A minibinder against the PLEKHF2 PH domain

The starting design is an 87-residue helical minibinder that lies across the strands of its target, the PH domain of human pleckstrin homology domain-containing family F member 2 (PLEKHF2). All structures and binding effects here are computed, not measured.

Target sequence: VLIGEGVLTKLCRKKPKARQFFLFNDILVYGNIVIQKKKYNKQHIIPLENVTIDSIKDEGDLRNGWLIKTPTKSFAVYAATATEKSEWMNHINKCVT

Starting binder: MSEERRRYRRTFEFLFLLIRRARSVLERKAKRFSPSVLRKAKRYIKEMEEGRRKNFEALLSAALLLILLFRSSGVDLPFDYFSAAAR

Folding the sequences together gives this model.
Amino acid sequence: VLIGEGVLTKLCRKKPKARQFFLFNDILVYGNIVIQKKKYNKQHIIPLENVTIDSIKDEGDLRNGWLIKTPTKSFAVYAATATEKSEWMNHINKCVT
Amino acid sequence: MSEERRRYRRTFEFLFLLIRRARSVLERKAKRFSPSVLRKAKRYIKEMEEGRRKNFEALLSAALLLILLFRSSGVDLPFDYFSAAAR
Repeated sequence: VLIGEGVLTKLCRKKPKARQFFLFNDILVYGNIVIQKKKYNKQHIIPLENVTIDSIKDEGDLRNGWLIKTPTKSFAVYAATATEKSEWMNHINKCVT
Repeated sequence: MSEERRRYRRTFEFLFLLIRRARSVLERKAKRFSPSVLRKAKRYIKEMEEGRRKNFEALLSAALLLILLFRSSGVDLPFDYFSAAAR
């Protein structure tokens, strides 16, 4: 089932980029929003099997972040507020335990 | 397709429910949508139904576009999920 959705800043090769995320109980999905162009660019589907997350301390302009570790790759995401970070991490933790 | 259905059973069940609930909302609240938005919503639902028989990625992609379309239109889908996007 769908647990939540929102935009997070994803760190790509040290460059922050906005990505739309969707959390389901068994997958995490993200991609670019191109709703006006009738496209959701090729989405990336992450099975939550064997996913772990770790908080990242605030440093400079990179705030409210956490690391998403998967068997294939790991990446950092940053929420707009500390409340959003807590909300996302809490829900993700419930899905992965 | 049947392996993905078994592995992601809860997500598949949600996507099927989404088709029914979205169709119901479109029928009951058609005046809340512009003609352009209504056409997009019907197209995404049709794509979900076709993807249901083809592959999970097609089904999921259409479903995500539909969810975002309803959100941008200000019309609620009757599901309990959190949203972190700006108003």

The binder's fourth helix sets L60, L64 and L68 on a hydrophobic face formed by target F22, F24, V29, Y40 and I45, with the second helix alongside. Its tail follows the target strand from I3 to E5, held by backbone hydrogen bonds from binder F82 and A84. Each design below makes substitutions in the baseline, the best binder up to that point, and they are kept only if it becomes the new baseline.

The first design combines T11K and L68I. In the second helix, T11 touches target F24 and hydrogen-bonds to D26, while L68 rests on target Q20 and F22. It underperforms badly in silico and cannot be placed reliably on the target. A long lysine or a branched isoleucine may fit poorly, but their effects cannot be separated.

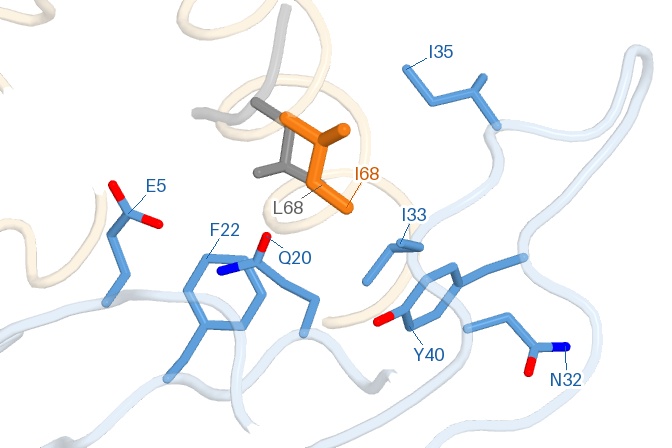
L68I near target Q20 and F22, with the old side chain gray, the new one orange and target residues blue. Each close-up shows one of several predicted models, with close polar atoms joined by dashes; the discussion ignores those that don't recur across predictions.

Next come R9K, at a second-helix residue that grazes target D26, and R71F, at a fourth-helix residue salt-bridged to target E5. This design falls far below the baseline, and its placement is uncertain. Phenylalanine cannot pair with a negative charge, a plausible cost, though R9K may contribute.

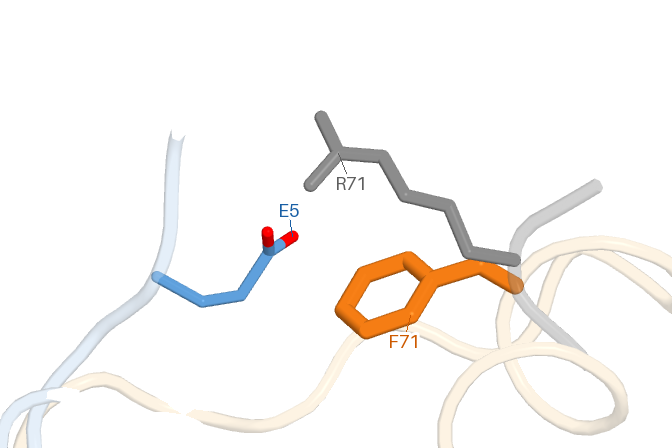
R71F beside target E5, with the variant overlaid on the earlier pose.

T11L removes the hydroxyl near target D26, and L60H replaces a leucine nestled among target F24, V29 and I45. The pair underperforms heavily, with no dependable binding mode. Losing a hydrogen bond and putting a polar ring on a greasy patch could both hurt.

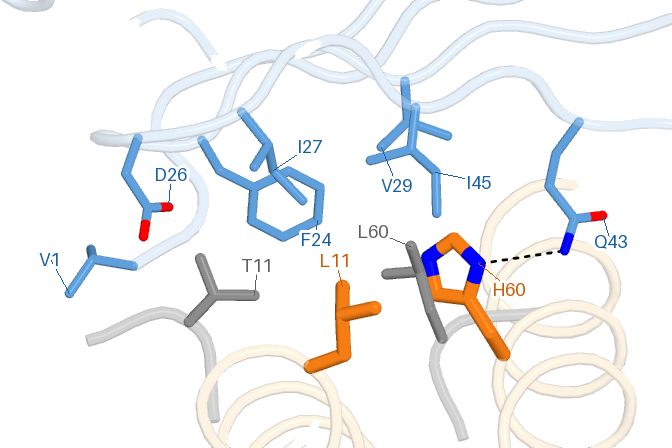
L60H and T11L with target F24, D26, V29 and I45.

In the tail, Y81F changes a ring lying along target L2 to E5, and F82W changes one touching target I3, G4, E87, W88 and H91. Together they underperform. W82 keeps the backbone bonds and adds a hydrogen bond to target E87, but F81 loses target I3 and G4, so looser strand packing may be responsible.

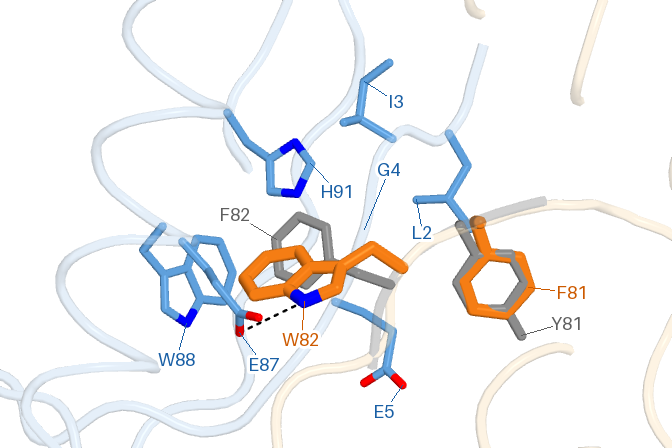
F82W and Y81F with target L2 to E5, E87, W88 and H91.

Y8S, F14L and F56Y alter three aromatics. Loop residue Y8 meets target D26 and I27, second-helix F14 covers target V1, L2 and F24, and fourth-helix F56 touches target I27. The computed result is far worse, without a trustworthy pose. Removing two rings may leave too little hydrophobic contact.

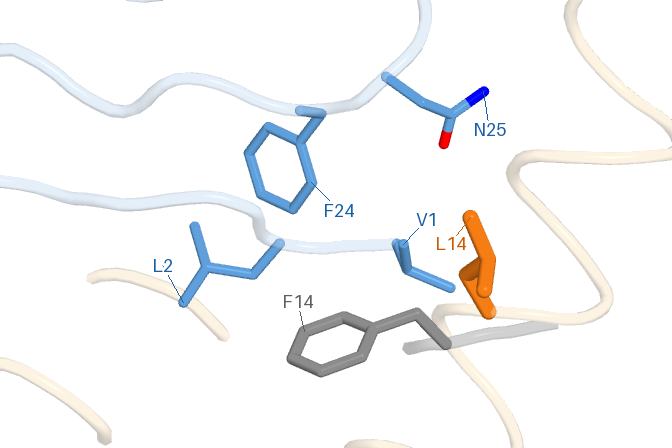
F14L near target V1, L2 and F24, with the variant overlaid on the earlier pose.

S83R replaces a tail serine that hydrogen-bonds to target E5. It roughly matches the baseline and is not kept. Despite their opposite charges, the arginine only brushes E5, while binder A85 gains a backbone hydrogen bond to target E84, perhaps offsetting the loss.

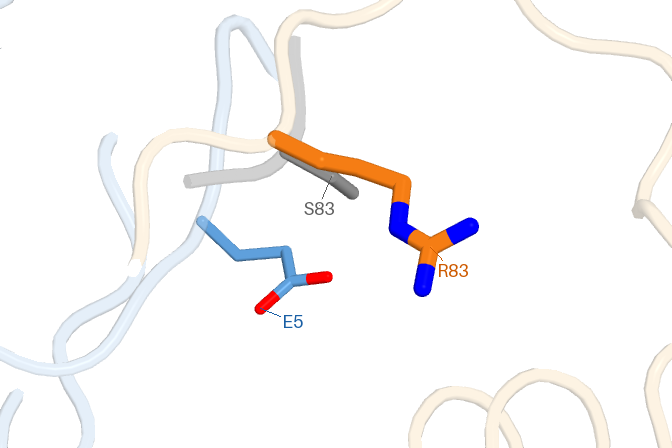
S83R beside target E5.

K42R changes a third-helix residue with no lasting target contact. Performance in silico is essentially unchanged. Binder L68 picks up target I33, but the arginine stays out of the interface, which probably explains why this conservative swap matters so little.

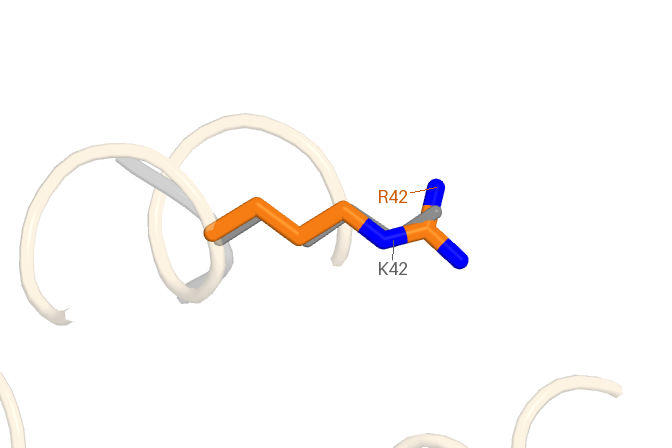
K42R, with no target residue near enough to draw.

Another design pairs R43Y, where the third helix skims target K38, with F82R, at the ring seated against target W88 and H91. It underperforms. Y43 now leans on target K38, but R82 has no stable contact, even through its backbone. The site probably suits a ring better than a flexible, charged chain.

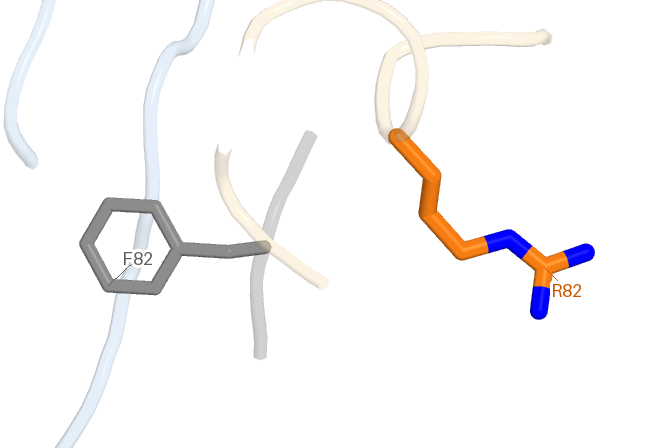
F82R, with the old binder overlaid on the new pose and no target residue near enough to draw.

Y81F and F82K change both tail rings along the target strand. The baseline outperforms this design. F81 retains only target G4, K82 scarcely reaches target E5, and binder S83 and A84 lose their hydrogen bonds to E5, suggesting a loosened tail.

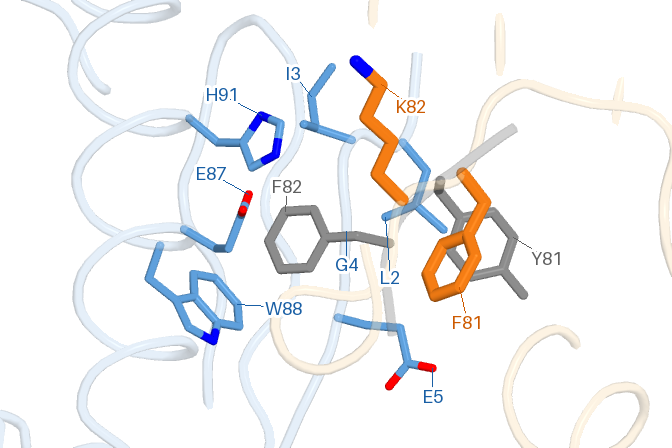
Y81F and F82K with target L2 to E5, W88 and H91.

L65F enlarges a fourth-helix residue against target Y40, while F82L shrinks the one against target W88 and H91. This combination underperforms in silico. F65 still meets Y40, and L82 reaches target G4, W88 and H91 but lacks the backbone bonds. Hydrophobicity alone may be insufficient to align the tail.

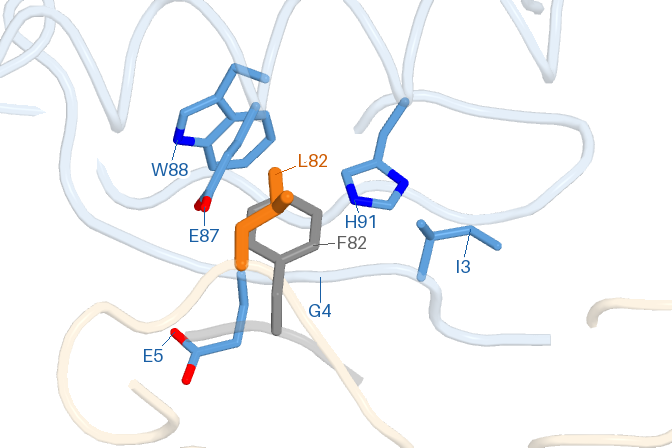
F82L with target G4, W88 and H91.

R7H, I67V and F82Y alter the first helix's salt bridge to target E49, a fourth-helix contact with target F22, and the tail ring beside target W88. The design underperforms. The salt bridge disappears, V67 makes only glancing contact, and Y82 hydrogen-bonds to target E87 but loses W88 and the backbone bond to E5. Any of these losses could matter.

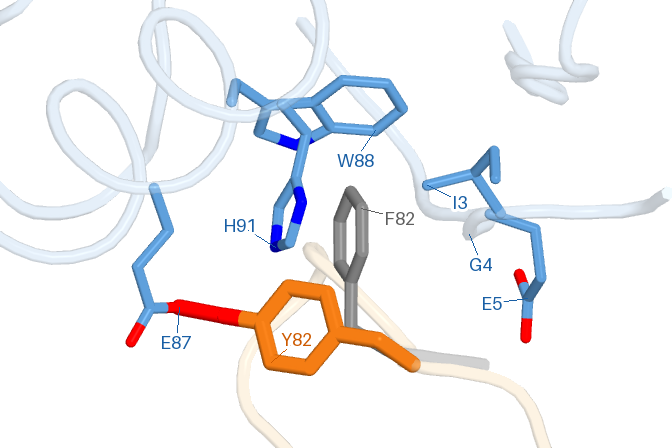
F82Y with target E5, E87, W88 and H91.

L68Y replaces the leucine on target Q20 and F22, and A85G trims a tail residue that grazes target E5 and G6. The result falls below the baseline. G85 forms a backbone hydrogen bond to target E84, but Y68 shifts to target I35, and binder I67 also leaves F22. The ring may be too bulky for the leucine's place.

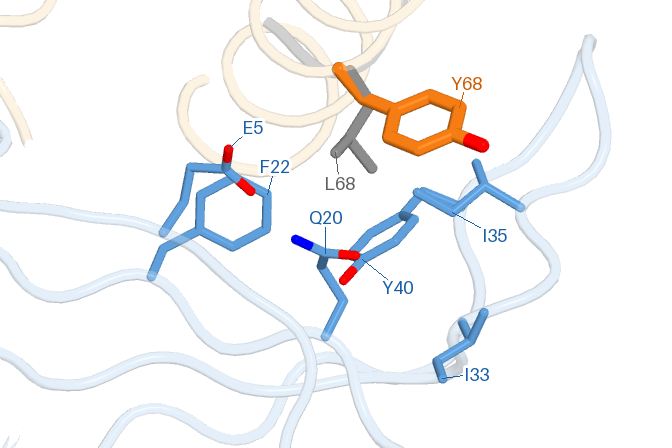
L68Y with target Q20, F22 and I35.

A85G returns alongside L65N, which replaces the leucine touching target Y40. This design outperforms in silico and becomes the baseline. N65 stays against Y40 and hydrogen-bonds to its backbone, while G85 bonds to target E84. Binder L60 and S61 gain target Q43 and binder L68 gains Y40, though binder I67 loses target F22. The added hydrogen bonds plausibly help, but neither substitution is tested alone.

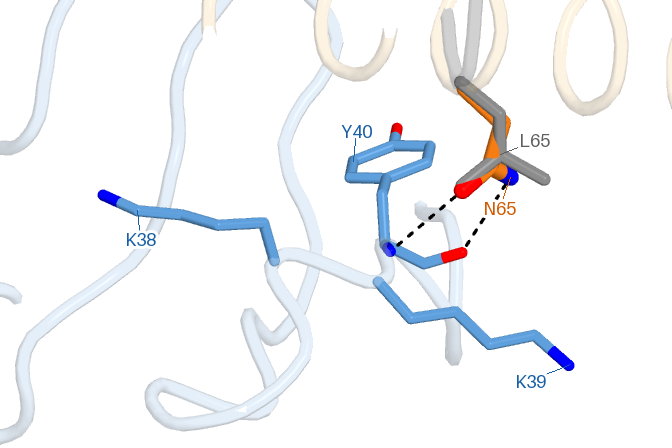
L65N beside target K38, K39 and Y40.

E57A, L60D and F82K follow. Fourth-helix E57 and L60 both contact target Q43 and I45, L60 also covers target F24 and V29, and F82 seats the tail. The design underperforms severely and has no reliable placement. Charges at two largely hydrophobic sites are a likely cause.

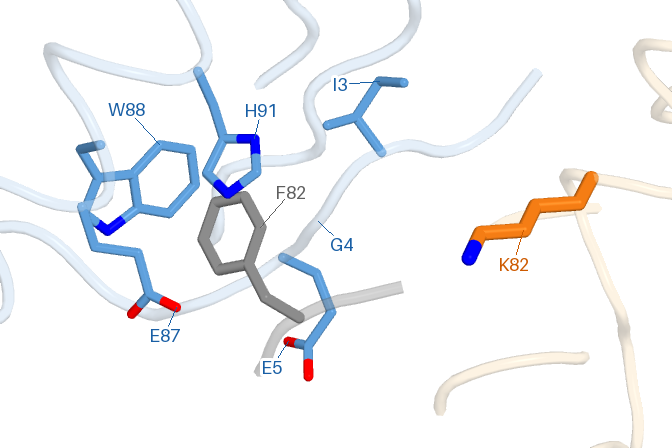
F82K near target W88 and H91, with the variant overlaid on the earlier pose.

Y44R changes a third-helix residue just reaching target K39, and L68V shortens the leucine on target Q20, F22 and Y40. The design runs about level with the baseline, which stays. R44 remains peripheral, V68 moves to target I33, and binder R71 gains a hydrogen bond to target Q20, possibly compensating for lost packing.

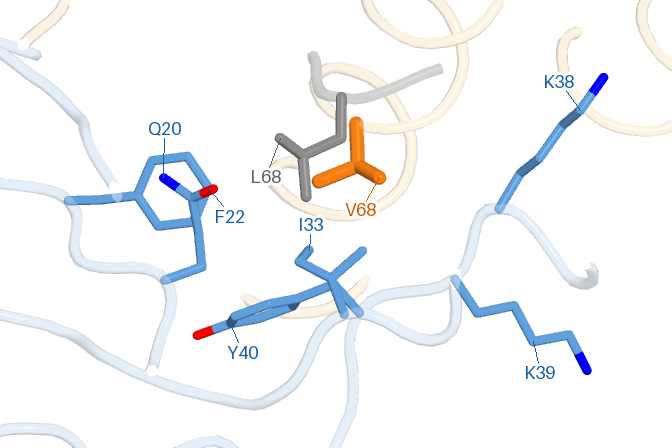
L68V with target Q20, F22, I33 and Y40.

Y81D and F82Q put polar side chains in place of the rings along target L2 to E5 and against W88 and H91. They underperform by a wide margin. Neither holds a contact, and binder S83, A84 and G85 lose their hydrogen bonds to the target. The tail's backbone pairing appears to depend on side-chain packing.

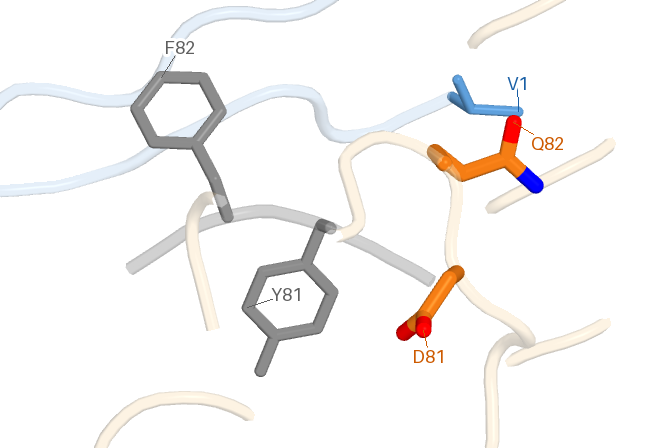
F82Q and Y81D with target V1, the old binder overlaid on the new pose.

L60E alone replaces the leucine among target F24, V29, Q43 and I45. It fares far worse in silico, and no convincing complex emerges. Burying a carboxylate here is probably costly, consistent with the designs that put histidine or aspartate on this nonpolar patch.

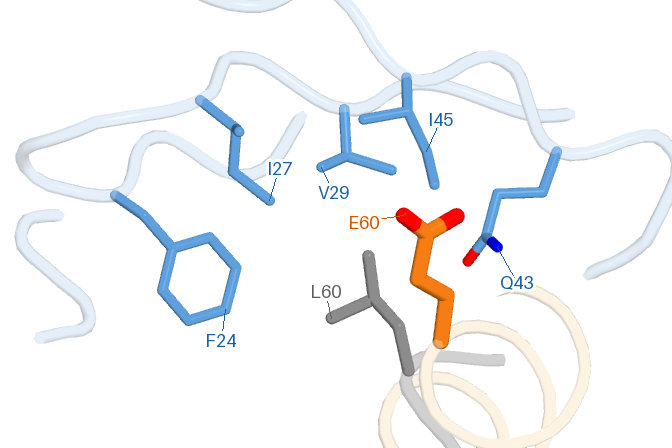
L60E near target F24, V29, Q43 and I45, with the variant overlaid on the earlier pose.

F82W now comes alone, enlarging the ring against target E87, W88 and H91. It outperforms the baseline and is carried forward. W82 keeps those contacts and the backbone bonds to target I3 and E5, and binder T11 gains a hydrogen bond to the backbone of target V1. The larger ring may fill the site better, so its earlier result could reflect Y81F or the different baseline.

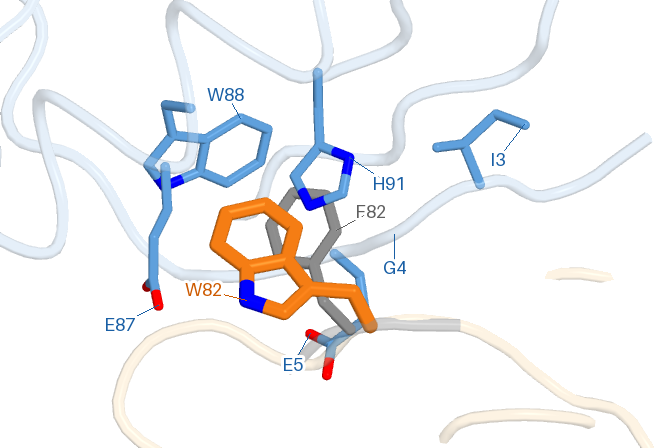
F82W with target I3, E5, E87, W88 and H91.

L38R, S61M and S72D come together. Third-helix L38 has no persistent contact, while in the fourth helix S61 makes a backbone hydrogen bond with target Q43 and S72 touches target K38. The design outperforms in silico, and all three are kept. M61 spreads across target Y40, N41 and Q43, whereas R38 stays clear and D72 only skims K38. Methionine's reach is an appealing explanation, but its effect is not isolated.

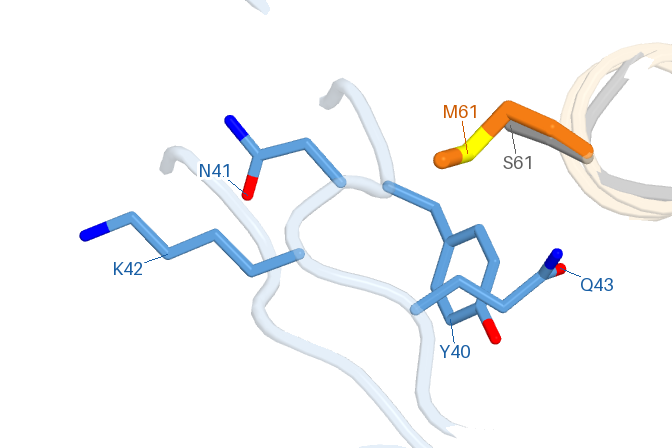
S61M with target Y40, N41, K42 and Q43.

This last design is the best overall. Carrying L38R, S61M, L65N, S72D, F82W and A85G, it far outperforms the start in silico and has a confidently predicted interface.

Final binder: MSEERRRYRRTFEFLFLLIRRARSVLERKAKRFSPSVRRKAKRYIKEMEEGRRKNFEALLMAALNLILLFRDSGVDLPFDYWSAGAR

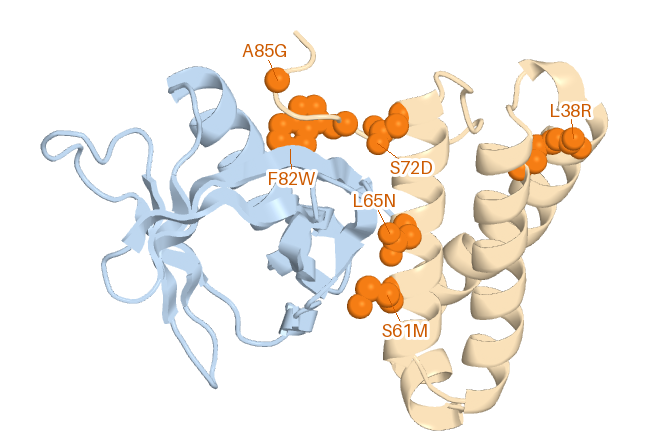
The final complex, with the target pale blue, the binder pale orange and side chains that differ from the start as orange spheres.

The predictions favor a binder that covers this target's hydrophobic face and pairs a tail with its I3 to E5 strand. On the face, that means leucine at binder position 60, supported by F14, L64 and a modest aliphatic residue at 68, where leucine or valine serves. Near target Y40, binder M61 adds packing and N65 a hydrogen bond, though each arrives with other substitutions. In the tail, the favored arrangement is Y81 followed by tryptophan, or failing that phenylalanine, against target W88 and H91. Around the edges, the best design retains binder R7 and R71 opposite target E49 and E5, and binder T11 beside target D26. The predictions disfavor polar or charged residues at binder position 60, and designs that strip the rings from 81 and 82 or from 8 and 14.